# Shaping an antibody against a HicA toxin

The target was a bacterial toxin of the HicA family, part of a toxin-antitoxin addiction module. Its binding site spanned two helical stretches, strands and the adjoining loops, mixing hydrophobic side chains with many charged ones.

Target sequence: MTRLPRVTGKDVLRALKRLDFQVDHIEGSHHYLRRRGGGRLVTVPVHAGETLTPKTLKTILDQAELSVDELREIFRAKKGRTRAEQEQ

The binder was an antibody Fv, whose heavy chain (HC) and light chain (LC) are each numbered sequentially.

Starting design: VH: QVQLVESGGGVVRPGRSLRLSCAASGFTVGNSHMNWVRQAPGKGLEWVAYIETLIPKIYYRDSVKGRFTISRDDSKNTLYLQMNSLRTEDTAVYYCARYESFNDDPEDDEDDEDVWGLGTTVTVSS VL: DIVMTQSPLSLSVTPGEPASISCRSSQSVMGRSGDSLLDWYLQKPGHSPQLLIYLATNRASGVPDRFSGSGSGTEYTLKISRVEAEDVGVYYCMQTYEWPFTFGQGTKLEIK

Structure prediction before any mutation:
Amino acid sequence: MTRLPRVTGKDVLRALKRLDFQVDHIEGSHHYLRRRGGGRLVTVPVHAGETLTPKTLKTILDQAELSVDELREIFRAKKGRTRAEQEQ
Amino acid sequence: QVQLVESGGGVVRPGRSLRLSCAASGFTVGNSHMNWVRQAPGKGLEWVAYIETLIPKIYYRDSVKGRFTISRDDSKNTLYLQMNSLRTEDTAVYYCARYESFNDDPEDDEDDEDVWGLGTTVTVSS
Amino acid sequence: DIVMTQSPLSLSVTPGEPASISCRSSQSVMGRSGDSLLDWYLQKPGHSPQLLIYLATNRASGVPDRFSGSGSGTEYTLKISRVEAEDVGVYYCMQTYEWPFTFGQGTKLEIK
């Protein structure tokens, strides 16, 4: 069952940077990102503590070419972690 | 210890197939952005194929599109390049490489680094 | 495709002297934030490539501080402030701004 997660713009930025997205530029509260190698610009509004509206999140996912399930998988995956002995 | 080891190269005639393998240790290939890069004898580097972490996006250089397939097997922690319909111009040393995505978020794991294998040689000749 | 053009293609340098390698792209590889998706690699004889500089200006881990990168837009430079014998090899710039990723033709650095 794929329901839209309740996430902030900052949460989405972290998720996109987990993929191969880079910040293209920032204009006010709007962060513009692209995948390395090109692709559509993804616009993420970042307001402290504010959860994105469902419409805004759907627009972000469409621009990023991500499904809701793929976004959830990114949130569950350990960022950059390897089995190389980071575990102490 | 982060390491990539390619295998599967050899001498084949045009039109044949080879599958290259790239065994990873010290990290999970499925959590990394992975590439194949080749170098023809006496020539420069040429990017071949890319697979993004997790979801993945896949890209090929035009000259191999439709003939080569990049893939990974997470259970074996191995990246593959299936090369079909080989041509003499595909003759090269093939490297697998992890290109790190760099960003400034202090909460990101920025310990990941670029890693290249030692290469495996593919010779396509009659 | 973005064409990356290196200059010179060959360099012969006396140990201790500086070296400079240029890389020009056929279109900008710089984002509006000023970060350039332009990397430099060294391939020593008999070895696989190793990353030297990423995002045009940042040294990779373990790279000596005699290596520096600069540039913006379509013009990029790798400088070695004092060339050492271990710096011998072929230097490549690479852009990751737009598919397909492309390398320059390489610059061979030799001693003497």

All structures and changes in binding described here came from computation, and none was observed in an experiment.

## The light-chain loops and their neighbours

The first step put histidine in place of LC Arg32, a CDR-L1 residue that paired backbones with target Asp24 and hydrogen-bonded to target His25. Should the binder carry this histidine, the prediction ran, its affinity would rise. The pose shifted, and histidine lay against Asp24, bonding to its backbone. The compact ring may have suited this strand better, and the variant became the current lead.

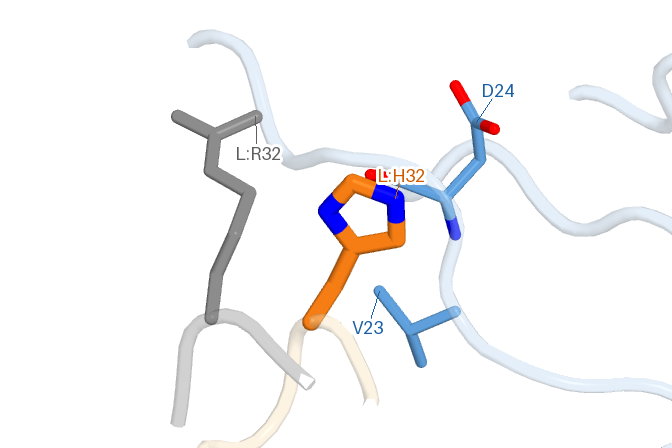
Histidine in place of LC Arg32 near target Val23 and Asp24, with the old side chain gray, the new one orange and target residues blue. Only one of the repeated predictions is pictured each time, with dashes for its possible hydrogen bonds; the text goes by what most predictions agree on, which may be fewer bonds.

The next step combined aspartate in place of HC Asn103, which bonded to the backbone of target Lys17, with arginine in place of LC His32, the partner of target Asp24. Set against the current lead, its predicted affinity came out behind. Arginine gained a salt bridge to target Glu27, while aspartate only grazed Lys17. Undoing the earlier mutation probably contributed.

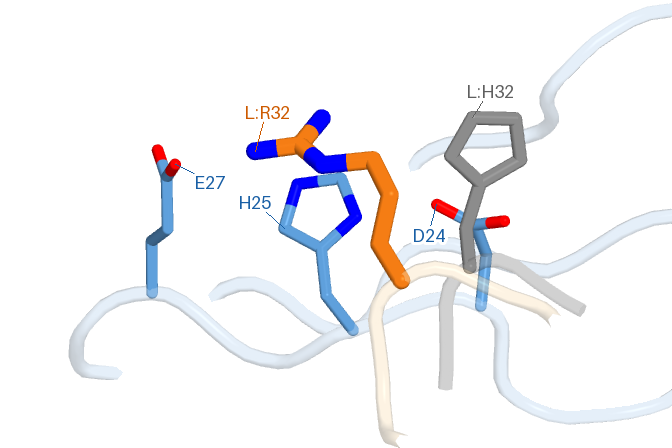
Arginine in place of LC His32, beside target Asp24, His25 and Glu27.

Threonine in place of HC Tyr50, which brushed target Asp20, came with serine in place of LC Thr96, whose backbone bonded to target Arg36. Modelled with the target, this variant seemed a far weaker binder. It could not be placed reliably, so no contacts explained the loss.

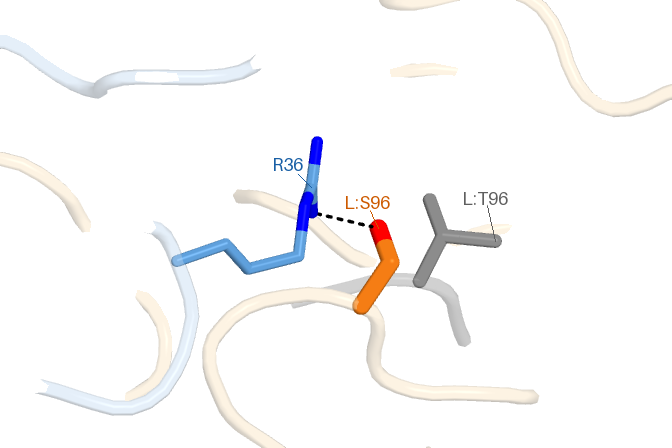
Serine in place of LC Thr96, with target Arg36.

Lysine was then tried in place of LC His32, which rested on target Asp24. With it introduced, computed affinity held steady. Lysine lay against target His25 in a shifted pose. Its tolerance suggested that arginine's drawback involved shape more than positive charge. Histidine stayed.

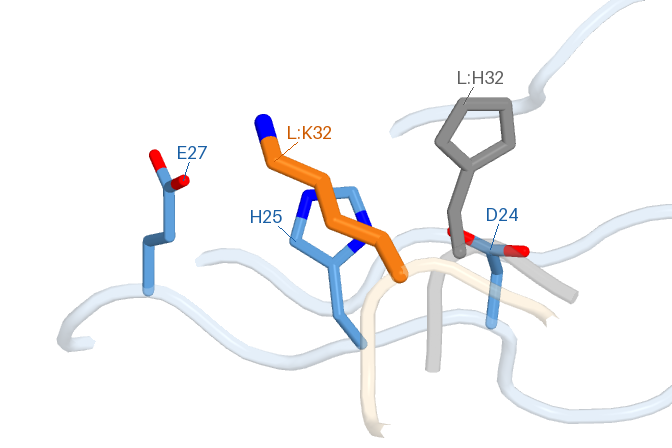
Lysine in place of LC His32, near target Asp24, His25 and Glu27.

## The helical face and the strand edge

Aspartate in place of HC Leu54, which sat against target Ile74 and Ala77, was paired with asparagine in place of HC Asp105, which had no stable partner. The result for predicted binding was a large loss relative to the current lead. No dependable pose emerged. Burying a carboxylate against a hydrophobic patch is costly, making position 54 the likelier cause, although neither mutation was tested alone.

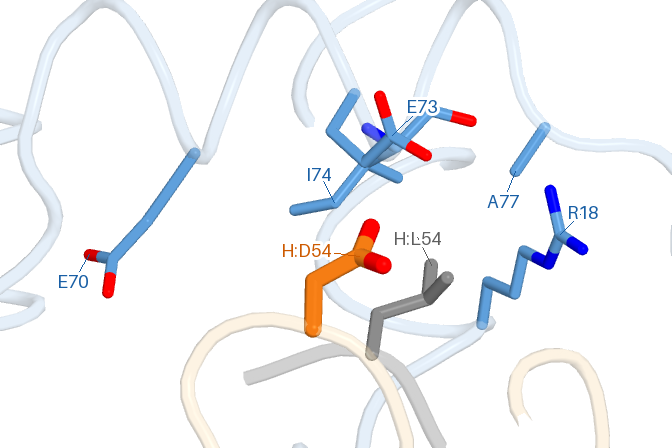
Aspartate in place of HC Leu54, overlaid on the earlier pose near target Arg18, Ile74 and Ala77.

Next came leucine in place of LC Gly31, a CDR-L1 residue with no consistent target contact. The modelled hold on the target became much tighter. Leucine lightly touched target Gln22, Val23, Asp24 and Arg34, and the pose shifted, restoring a hydrogen bond from HC Tyr50 to target Asp20. Such light contacts hardly explained so large a gain, but replacing a flexible glycine may have steadied the loop. This variant became the current lead.

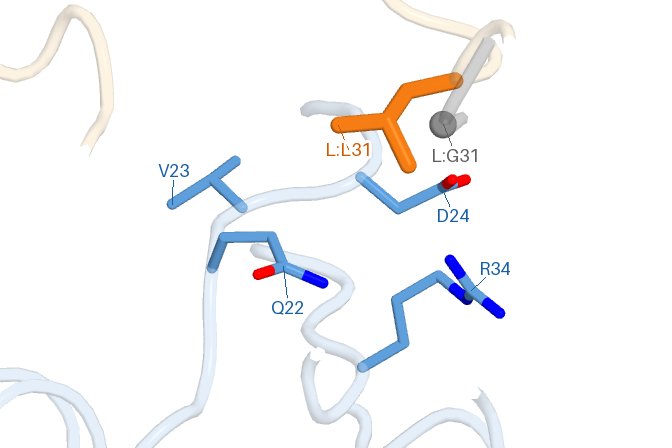
Leucine in place of LC Gly31, near target Gln22, Val23, Asp24 and Arg34.

## CDR-H2, CDR-H3 and the target's Arg36 loop

HC Ile55 nestled among target Leu19, Leu66, Glu70 and Ile74, while LC Thr96 touched target Arg36 and paired backbones with target Gly37. Should the binder carry tyrosine in place of Ile55 and glutamate in place of Thr96, its affinity was expected to fall. Tyrosine touched only target Glu70 and Glu73, and glutamate made a salt bridge to Arg36 but lost the backbone bond. The new charge pair apparently could not repay those losses.

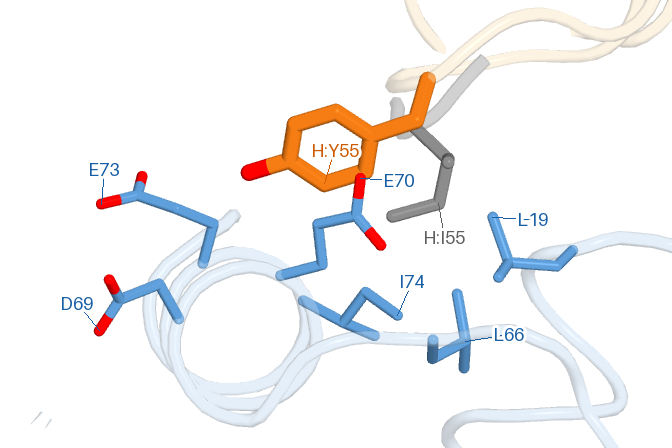
Tyrosine in place of HC Ile55, with target Leu19, Leu66, Glu70, Glu73 and Ile74.

Phenylalanine in place of HC Ile55, on that same patch, was combined with glutamine in place of HC Asp111, which formed a salt bridge with target Arg83. In computed affinity, the variant trailed the current lead. The ring kept isoleucine's partners and added target Glu73, but glutamine lost the bridge and merely skimmed target Lys79. Either the ring's bulk or the missing charge could have been responsible.

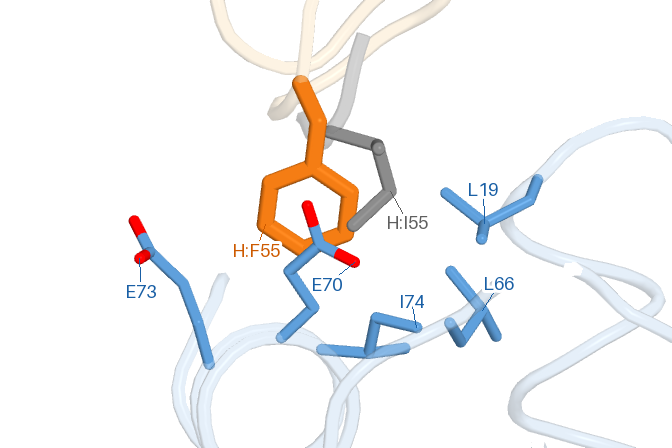
Phenylalanine in place of HC Ile55, among target Leu19, Leu66, Glu70, Glu73 and Ile74.

Aspartate in place of HC Asn103, which now only brushed target Gln22, returned on its own. In the modelled complex it seemed no different as a binder and was not kept. Aspartate found no lasting partner. This pointed to LC Arg32 as the cause of the second step's loss, though the current lead had since changed.

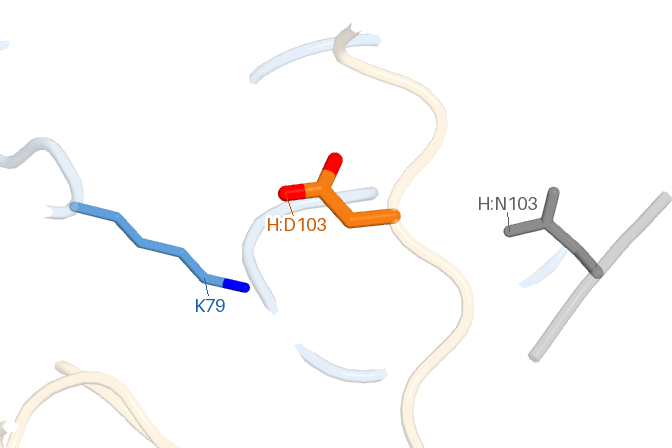
Aspartate in place of HC Asn103, with target Lys79.

Tyrosines were then put in place of HC Glu100, which grazed target Arg36, and LC Thr96, which contacted target Arg36 and Gly37. Predicted binding showed a loss relative to the current lead. HC Tyr100 bonded to Arg36 through its backbone, and LC Tyr96 preserved threonine's contacts, while LC His32 lost a backbone bond to target Asp24. The local contacts left the loss unexplained, though two large rings might have crowded the loop.

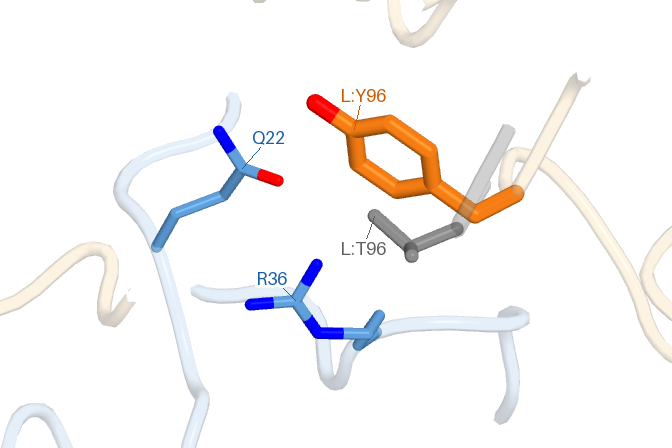
Tyrosine in place of LC Thr96, beside target Gln22 and Arg36.

## The acidic stretch of CDR-H3 and the CDR-H2 loop

Glutamine in place of HC Glu113 removed a charge from a residue with no regular target contact. With this mutation, modelled affinity was unchanged. Glutamine found no partner either, suggesting that this charge mattered little, and glutamate was retained.

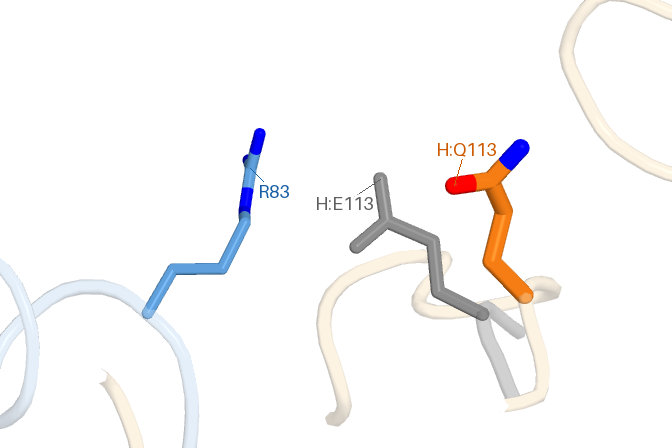
Glutamine in place of HC Glu113, with target Arg83.

HC Thr53 touched target Leu19, and HC Lys57 formed a salt bridge with target Glu65 while lying near the like-charged target Arg35. With phenylalanine in place of Thr53 and arginine in place of Lys57, affinity was expected to hold steady. The ring also reached target Arg18, Ile74 and Ala77, and arginine kept both the bridge and the repulsion. Hydrogen bonds to target Asp20 were lost, perhaps cancelling the added packing. Neither mutation was kept.

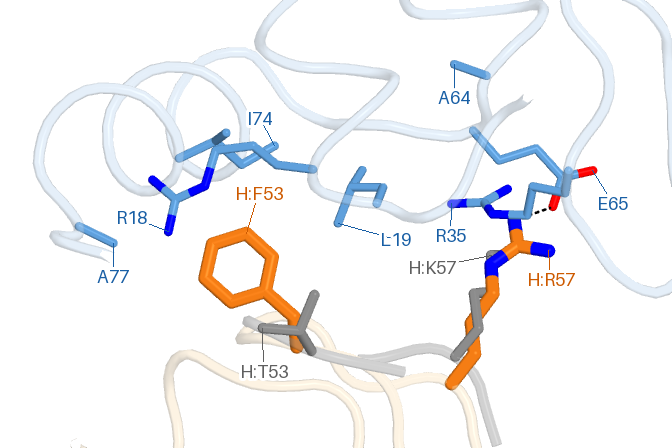
Phenylalanine in place of HC Thr53 and arginine in place of HC Lys57, near target Leu19, Arg35, Glu65 and Ile74.

Isoleucine went in place of HC Glu110, the salt-bridge partner of target Lys79. Its predicted affinity came out even with the current lead, which stood. Isoleucine made no stable contact, while HC Phe102 and Asp105 gained some. The bridge was probably worth little, as is common for charge pairs exposed to water.

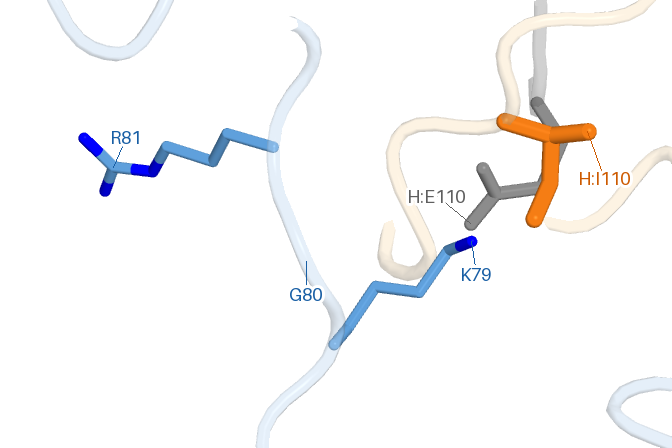
Isoleucine in place of HC Glu110, with target Lys79, Gly80 and Arg81.

Glycine in place of HC Thr53, which rested on target Leu19, came with histidine in place of HC Glu100, which skimmed target Arg36. Modelled in complex, the variant seemed a stronger binder and became the current lead. Glycine scarcely reached Leu19 and histidine had no steady partner, but HC Leu54 now met target Arg18 and HC Ile55 met target Glu73. Glycine may have let CDR-H2 settle against the helices, though the credit could not be assigned to either mutation.

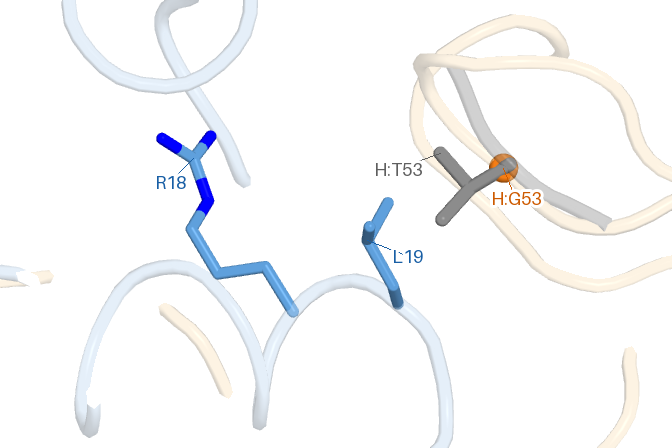
Glycine in place of HC Thr53, beside target Arg18 and Leu19.

Glutamate in place of HC Asp112 lengthened a side chain that just reached target Lys79. The computed result was parity with the current lead. Glutamate lay more fully against Lys79, apparently to little benefit, and was not carried forward.

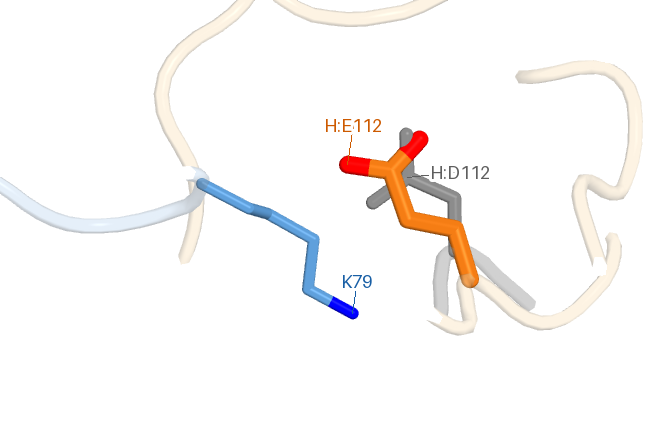
Glutamate in place of HC Asp112, beside target Lys79.

Histidine was tried in place of HC Lys57, still between target Arg35 and Glu65. The predicted grip was neither tighter nor looser. Histidine hydrogen-bonded to Arg35 and gave up the bridge to Glu65, so losing a repulsion plausibly balanced losing an attraction. Lysine remained.

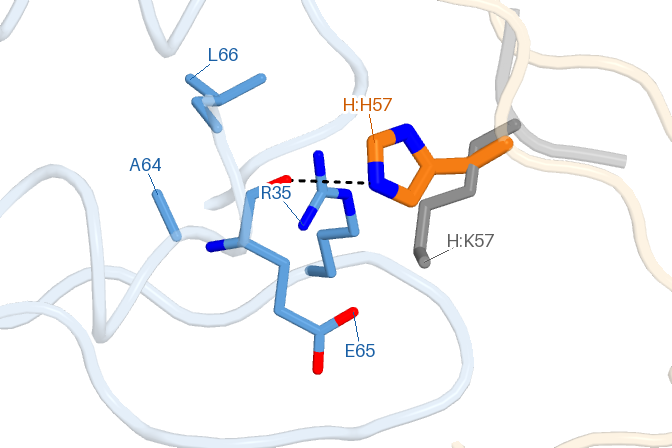
Histidine in place of HC Lys57, near target Arg35 and Glu65.

Proline in place of HC Ile55, which touched target Leu19, Leu66, Glu70, Glu73 and Ile74, accompanied glutamate in place of HC Asp109, which lacked a steady partner. Should the binder carry both, its affinity was predicted to fall sharply. Glutamate stayed unengaged, proline lost Glu73 and Ile74, and neighbouring HC Leu54 came away from target Arg18 and Leu19. Proline's constrained backbone may have distorted the loop, although its effect was not isolated.

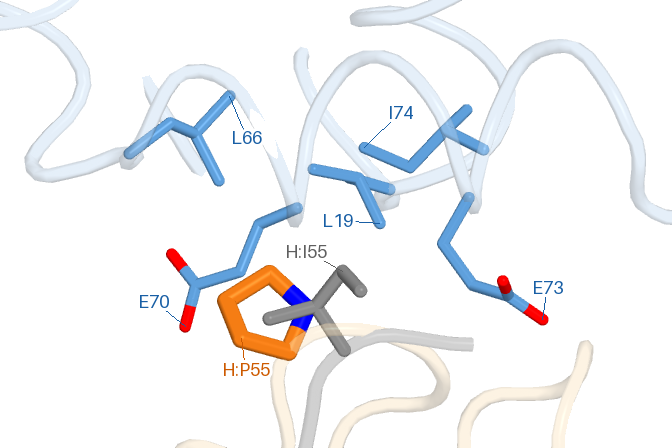
Proline in place of HC Ile55, with target Leu19, Leu66, Glu70, Glu73 and Ile74.

## The whole interface

The best design carried LC Leu31, LC His32, HC Gly53 and HC His100. It was predicted to bind far better than the start, with a confidently modelled interface.

Final design: VH: QVQLVESGGGVVRPGRSLRLSCAASGFTVGNSHMNWVRQAPGKGLEWVAYIEGLIPKIYYRDSVKGRFTISRDDSKNTLYLQMNSLRTEDTAVYYCARYHSFNDDPEDDEDDEDVWGLGTTVTVSS VL: DIVMTQSPLSLSVTPGEPASISCRSSQSVMLHSGDSLLDWYLQKPGHSPQLLIYLATNRASGVPDRFSGSGSGTEYTLKISRVEAEDVGVYYCMQTYEWPFTFGQGTKLEIK

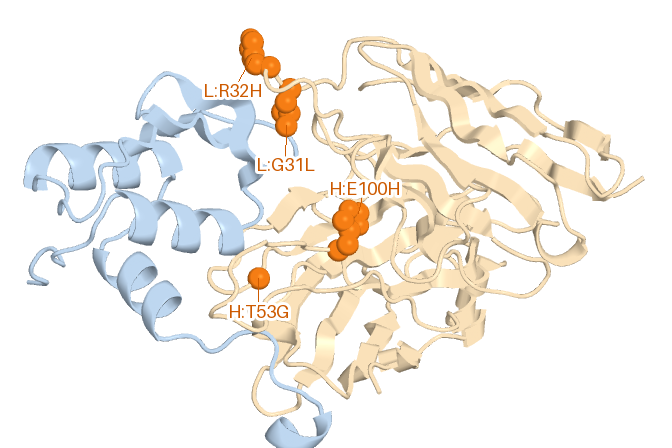
The final complex, with the target pale blue, the binder pale orange and side chains that differ from the start as orange spheres.

Along the target strand around Asp24, the predictions favored leucine over glycine at LC 31 and histidine over arginine at LC 32, where lysine did about as well. These preferences rested on single mutations. The target loop from Arg36 to Gly38 was held by backbone bonds from LC Thr96, Tyr97 and Trp99, and target Asp20 by HC His33 and Tyr50.

On the helical face, the predictions favored aliphatic side chains at HC 54 and 55, along with glycine at HC 53 when paired with histidine at HC 100. Individual charges at HC 57, 103, 110 and 113 mattered little. The changes to avoid, each seen only alongside another mutation, were aspartate at HC 54, aromatics or proline at HC 55, shrinking HC Tyr50 and replacing LC Thr96. Despite its many charges, this target seemed in the predictions to reward loop fit and hydrophobic packing more than extra salt bridges.